# Tuning a minibinder against a PilZ domain protein

The target, a PilZ domain-containing protein from Alphaproteobacteria: MTDSGSDREIVPQALGGRKEARLVSVFTVRIVWVDMSYSCHGRLRDVSPGGARIVAEGGEKPRGDIHLLANLPGEAEPRRIDAKLRWQVGETLGVRFEPAITLELLHALAGLDGPPPN

The starting binder, 74 residues long: MTFEELLEAALARVSPREHPKLEKLFASALEDQRRALERKGRSSEESQALYLGQVRWLMREFVAQRKAKARAQQ

The site spans target strands bearing R30, V32, H41 and L69, and loops bearing M36, Y38, N71 and P78. The binder meets it with its second and third helices. Every structure and binding effect here is a computed prediction, and none was measured.

Each step mutates the working design, the best so far, and is compared with it. Mutations carry forward only when they improve on it.

## A to P at position 29

Binder A29, in helix 2, only grazes target R30. What does a proline do here?

Computed binding stays about level, and the alanine remains. P29 rests against R30, while binder K24 loses target Y38. Proline tends to strain a helix, which may offset the added contact.

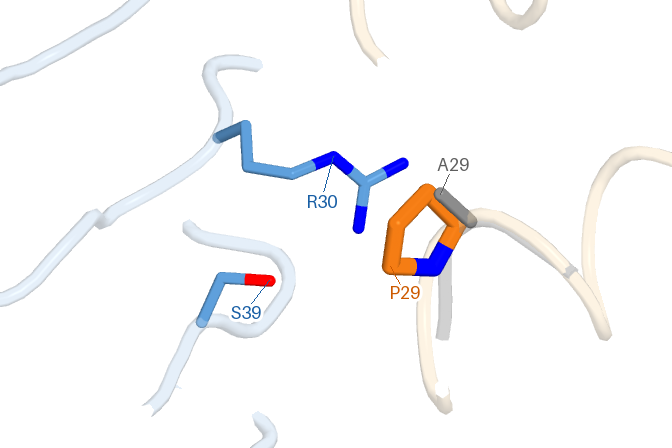
Position 29 changing from A to P near target R30 and S39, with the old side chain gray, the new one orange and target residues blue. Dashes in these pictures mark polar contacts in a single prediction; the text follows the consensus of the predictions, so the two can differ.

## G to E at position 53

Binder G53, in helix 3, lies just within reach of target A76 and P78. How does a glutamate fare in that gap?

Predicted binding hardly moves, so glycine stays. E53 sits near the like charge of target E77. Binder D32 gains contacts and L25 loses some, so the effects may cancel.

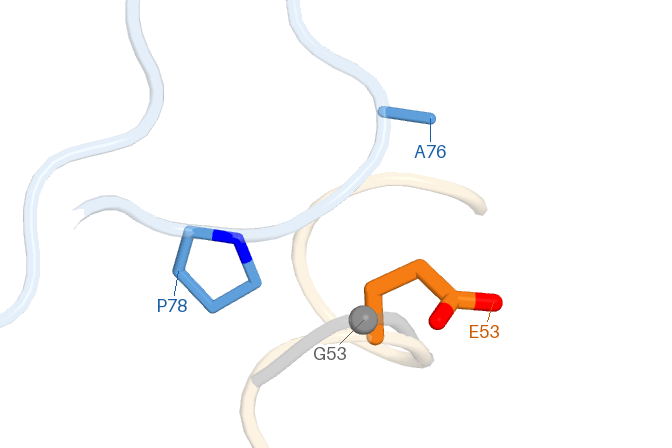
G to E at position 53, beside target A76 and P78.

## K to L at position 24, L to H at position 50, E to L at position 61

Binder K24 lies against target Y38 and pairs with target E60. On helix 3, L50 touches target N71 and E61 touches target M36. What follows from replacing them with leucine, histidine and leucine?

Computed binding goes down sharply, and the set is dropped. The variant cannot be placed reliably on the target, so there are no contacts to show which mutation is responsible.

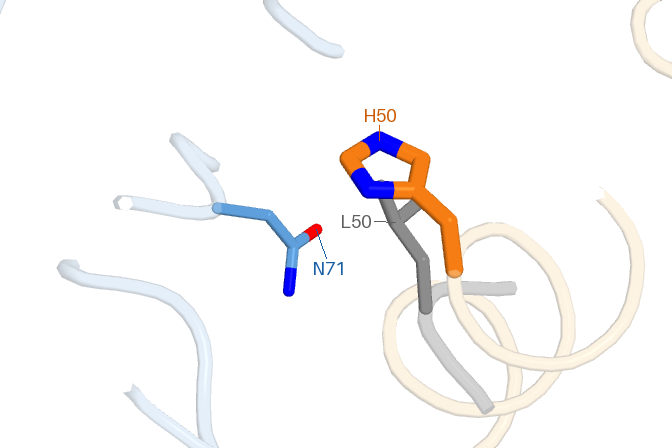
L to H at position 50, with target N71.

## Y to A at position 51

Binder Y51, in helix 3, only brushes target R30 and H41. Does it matter if the ring is removed?

The mutation is expected to hurt and is left behind. A51 has no lasting target contact, the binder shifts, and its L25 loses target M36. The ring may help set the binder's position despite touching so little.

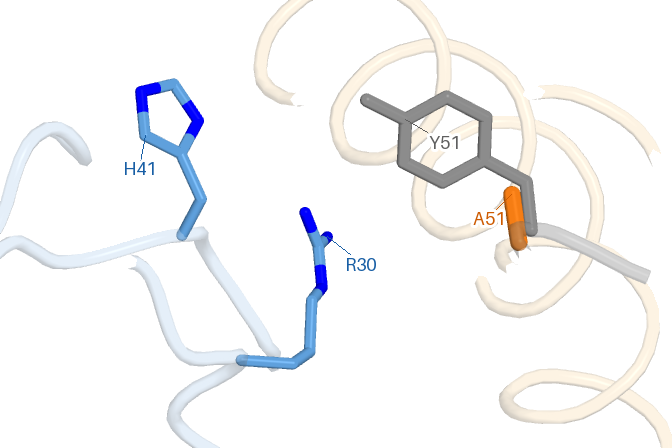
Y to A at position 51, near target R30 and H41.

## Q to Y at position 65

Binder Q65, late in helix 3, hydrogen-bonds to the backbone of target V34 and leans on M36. How does tyrosine compare?

The prediction is essentially unchanged, and glutamine stays. Y65 gives up the hydrogen bond but lies against target D35 and M36, apparently an even trade.

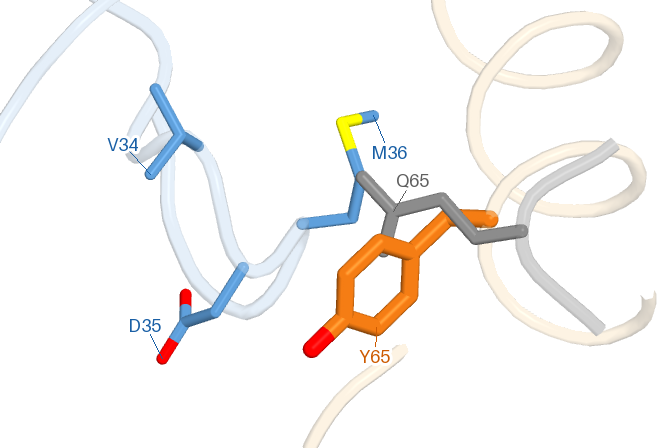
Q to Y at position 65, by target V34, D35 and M36.

## Q to F at position 54

Binder Q54, in helix 3, hydrogen-bonds to target R30 and N71 and packs against R30 and L69. What happens with phenylalanine in its place?

Computed binding goes down, so Q54 is retained. F54 preserves the packing, but its ring cannot replace the hydrogen bonds. These polar target residues probably need a polar partner.

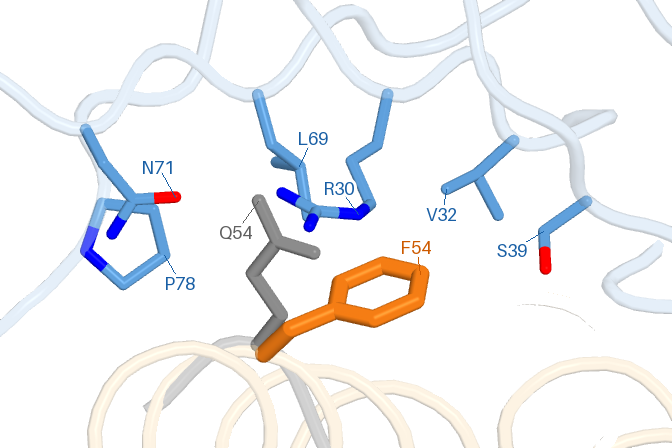
Q to F at position 54, among target R30, L69 and N71.

## A to Q at position 36

Binder A36, in helix 2, has no consistent contact with the target. What does a longer, polar glutamine change?

This mutation is expected to help, and it enters the working design. Q36 lies against target H41 and hydrogen-bonds to target E57. Reaching these partners seems to outweigh the contacts that binder K24 and L25 lose around target S37 to S39.

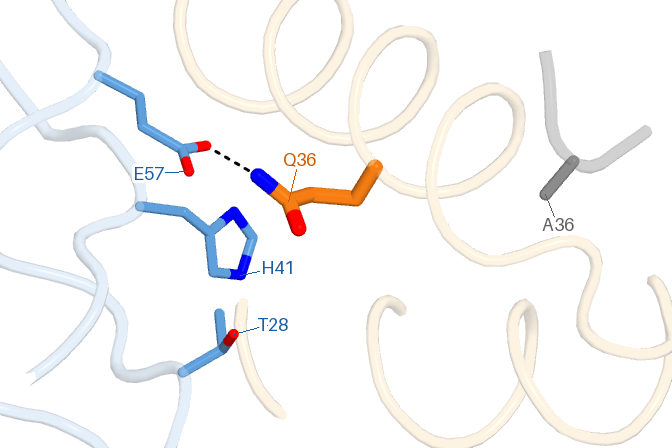
A to Q at position 36 near target T28, H41 and E57, with the old binder laid onto the new pose.

## K to R at position 24, E to A at position 61, Q to E at position 65

Binder K24 now barely reaches target E60. Binder E61 and Q65 both touch target M36, and Q65 bonds to the V34 backbone. Where do arginine, alanine and glutamate leave the design?

Predicted binding falls, and none is kept. R24 forms a salt bridge with E60, and A61 and E65 still touch M36. However, the bond to V34 disappears and binder W57 loses target V32. These losses may outweigh the salt bridge, though no single mutation can be blamed.

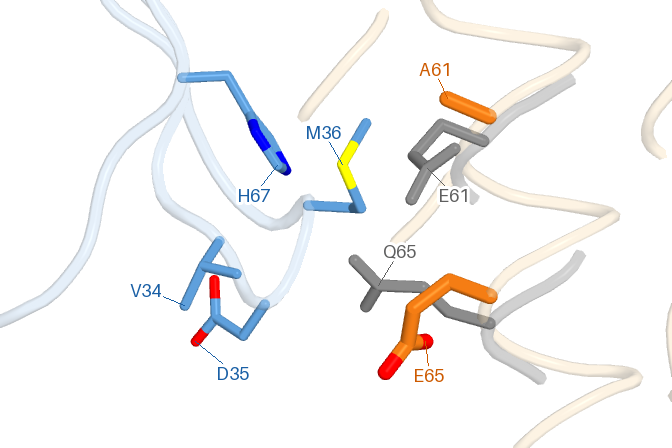
Q to E at position 65 and E to A at position 61, with target V34, D35, M36 and H67.

## L to I at position 50, Q to N at position 54, F to Y at position 62

On helix 3, binder L50 touches target N71, Q54 now hydrogen-bonds to target R30, H41 and N71, and F62 rests on target M36. How do close chemical relatives perform at these positions?

Together they are expected to hurt badly and are discarded. I50 and Y62 keep their partners, but the shorter N54 bonds only to N71. Lost reach to R30 is a plausible cause, consistent with phenylalanine's result at 54, though this step does not isolate it.

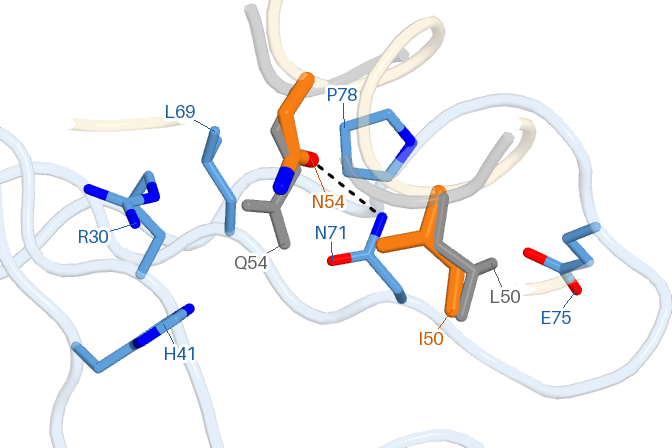
Q to N at position 54 and L to I at position 50, near target R30, H41, L69 and N71.

## Y to F at position 51

In the working design, binder Y51 lies against target H41. What is the effect of removing just its hydroxyl?

Computed binding goes up, and F51 is carried forward. It only skims target R30, but binder Q54 gains packing on target L69 and binder E61 forms a salt bridge with target R80. The benefit may be indirect: unlike alanine, phenylalanine keeps the ring, perhaps letting the helix settle better.

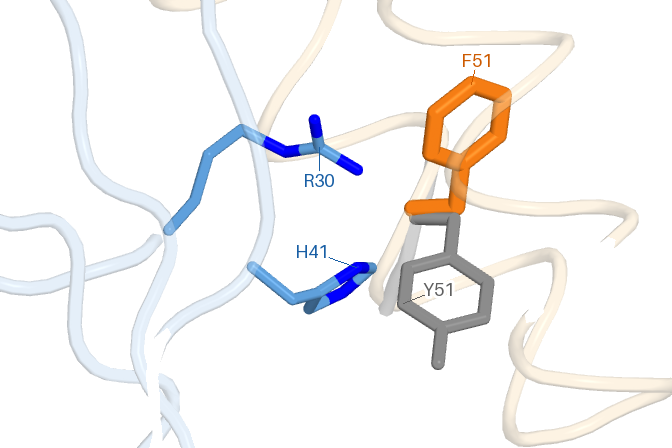
Y to F at position 51, beside target R30 and H41.

## S to Q at position 28, D to L at position 32, R to H at position 39

Along helix 2, binder S28 touches target Y38. Binder D32 forms a salt bridge with target R30 and hydrogen-bonds to the side chain and backbone of H41. Binder R39 pairs with target E57 but sits near the positive R43. What do glutamine, leucine and histidine make of this face?

Predicted binding drops steeply, so all are set aside. Q28 adds a bond to the target S39 backbone, but L32 makes only glancing contact and H39 nothing lasting. The lost charge pairs and hydrogen bonds probably dominate.

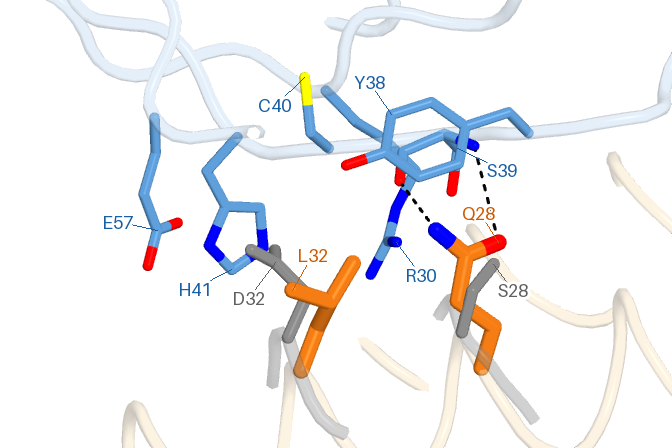
D to L at position 32 and S to Q at position 28, facing target R30, Y38, S39 and H41.

## L to I at position 50

Binder L50 still rests on target N71. What does isoleucine do on its own?

Computed binding holds about steady, and leucine stays. I50 makes the same contact, which suggests that this mutation was not what harmed the combination with N54 and Y62.

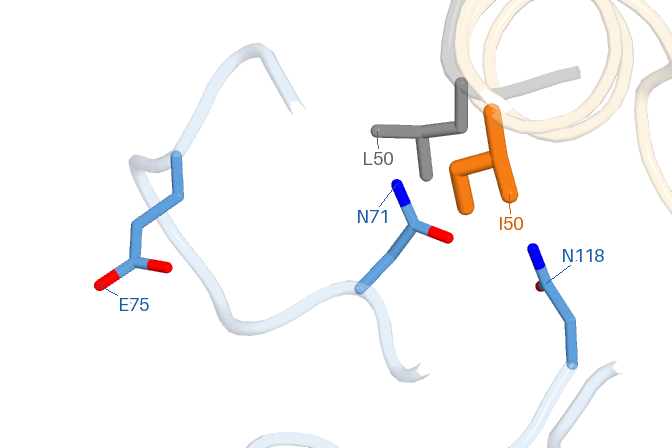
L to I at position 50, near target N71 and E75.

## L to E at position 25

Binder L25, in helix 2, nestles against target M36 and Y38. How does glutamate sit there?

It is expected to hurt greatly and is not adopted. No dependable bound arrangement emerges. A likely reason is the cost of burying a charge against methionine and an aromatic ring.

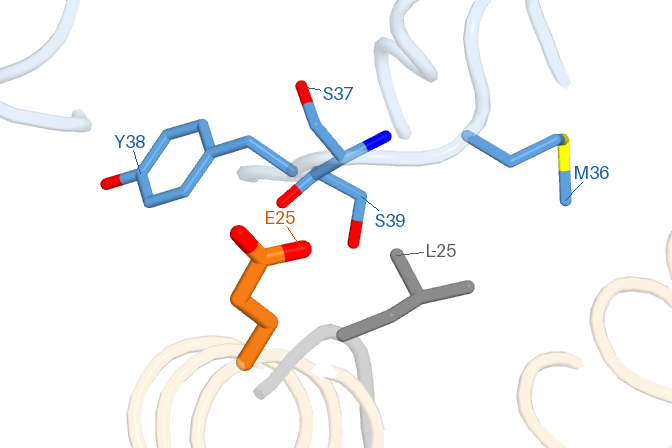
L to E at position 25 near target M36 and Y38, with the variant laid onto the earlier design's pose.

## F to M at position 62

Binder F62 presses on target M36. What changes when a flexible methionine replaces the ring?

Computed binding goes down, and F62 stays. M62 still touches M36, and binder W57 even gains target P78, so the contacts do not explain the decline.

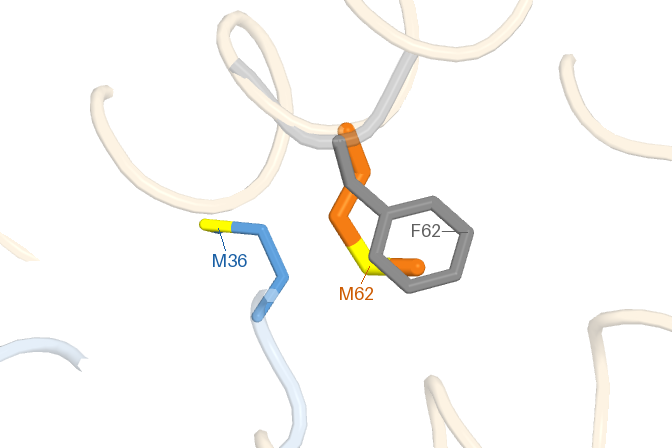
F to M at position 62, against target M36.

## R to K at position 42, L to I at position 50, G to S at position 53

Binder R42, in a loop, has no regular target partner. Binder L50 touches target N71, and G53 grazes target A76, E77 and P78. What comes of lysine, isoleucine and serine together?

Predicted binding rises, and all join the working design. K42 stays clear of the target, I50 keeps its contact, and S53 hydrogen-bonds to N71. Binder Q33 also bonds to target H41, and F51 settles on target R30. Since I50 alone changed little, the serine's bond is an appealing explanation, but its share is not isolated.

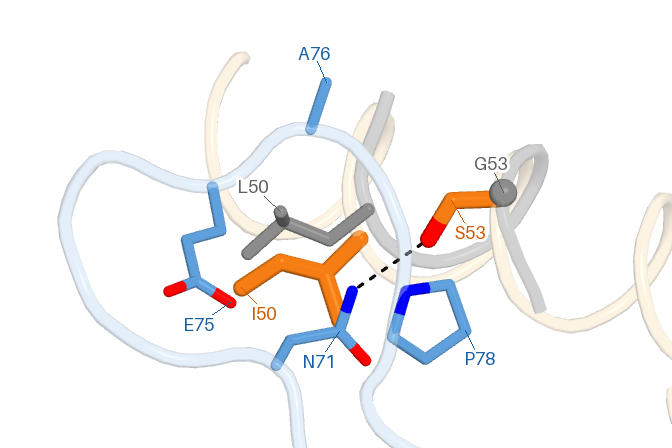
G to S at position 53 and L to I at position 50, with target N71, E75, A76 and P78.

## D to I at position 32

Binder D32 pairs with target R30, touches C40 and hydrogen-bonds to H41. How does isoleucine, similar in size but nonpolar, compare?

Computed binding goes down a long way, so aspartate remains. I32 packs against C40 and H41 without the salt bridge or hydrogen bonds. As the L32 combination also suggests, packing seems unable to replace these polar links.

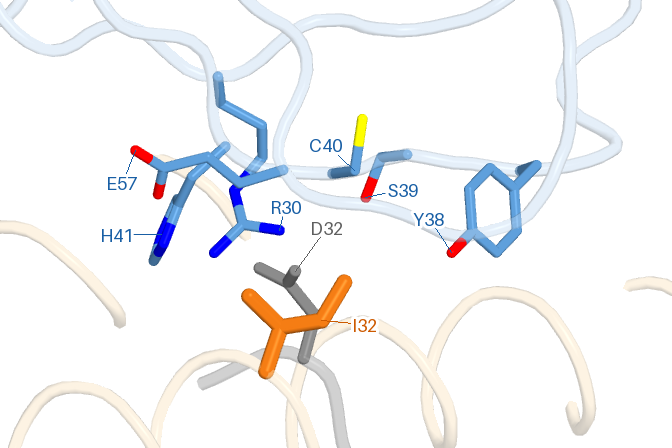
D to I at position 32, facing target R30, C40 and H41.

## F to M at position 51, S to R at position 53, L to I at position 58

On helix 3, binder F51 lies on target R30, S53 bonds to target N71, and L58 touches target V32. What do methionine, arginine and isoleucine bring?

The set is expected to hurt severely and is not kept. M51 scarcely reaches R30, R53 trades N71 for the target A76 backbone, and I58 spreads onto R30 and M36. Binder Q54 loses its bond to R30, and W57 loses target V32 and M36. Disturbing these neighbors may be the cost, though the mutations cannot be separated.

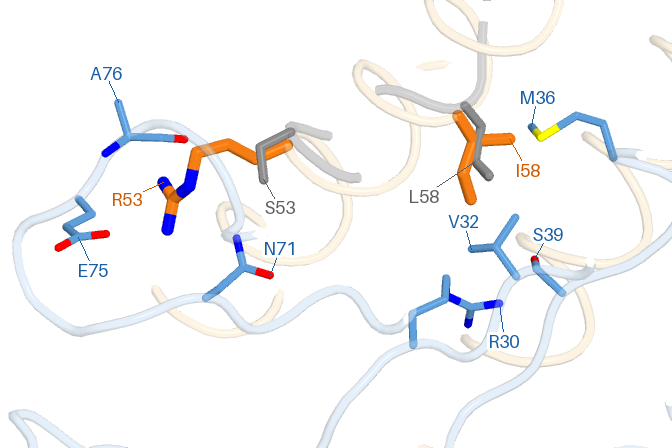
L to I at position 58 and S to R at position 53, among target R30, V32, M36, N71 and A76.

## What this target wants from a binder

The best design overall: MTFEELLEAALARVSPREHPKLEKLFASALEDQRRQLERKGKSSEESQAIFLSQVRWLMREFVAQRKAKARAQQ

It carries Q36, K42, I50, F51 and S53, and its computed binding is far above the start's, with a confidently modelled interface.

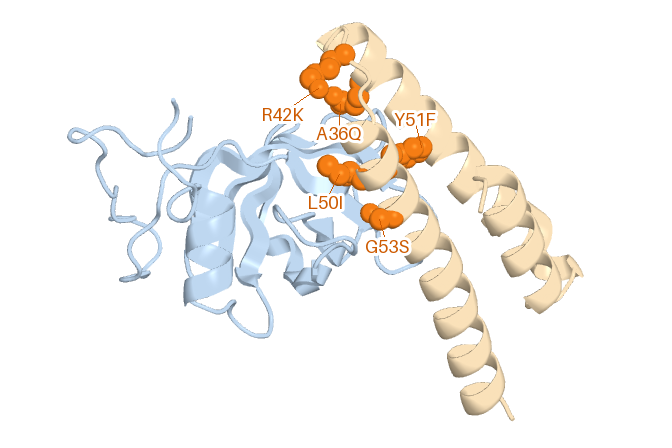
The final complex, with the target pale blue, the binder pale orange and side chains that differ from the start as orange spheres.

The predictions favor polar partners for target R30, H41 and N71. Binder position 32 suits an aspartate that pairs with R30 and bonds to H41. Position 54 suits a glutamine long enough to link R30 and N71, and glutamine at 36 extends the interface to target E57. Serine at 53 also reaches N71, though its benefit appears only in combination.

Around target V32, M36 and Y38, the predictions favor nonpolar side chains, notably binder L25 and F62. Binder W57 and L58 also pack here, but neither was mutated alone. Position 51 does best with phenylalanine, while 50 accepts leucine or isoleucine and 65 accepts glutamine or tyrosine.

The changes predicted to hurt, and so best avoided, are a negative charge at 25, nonpolar replacements at 32 or 54, and loss of the ring at 51 or 62.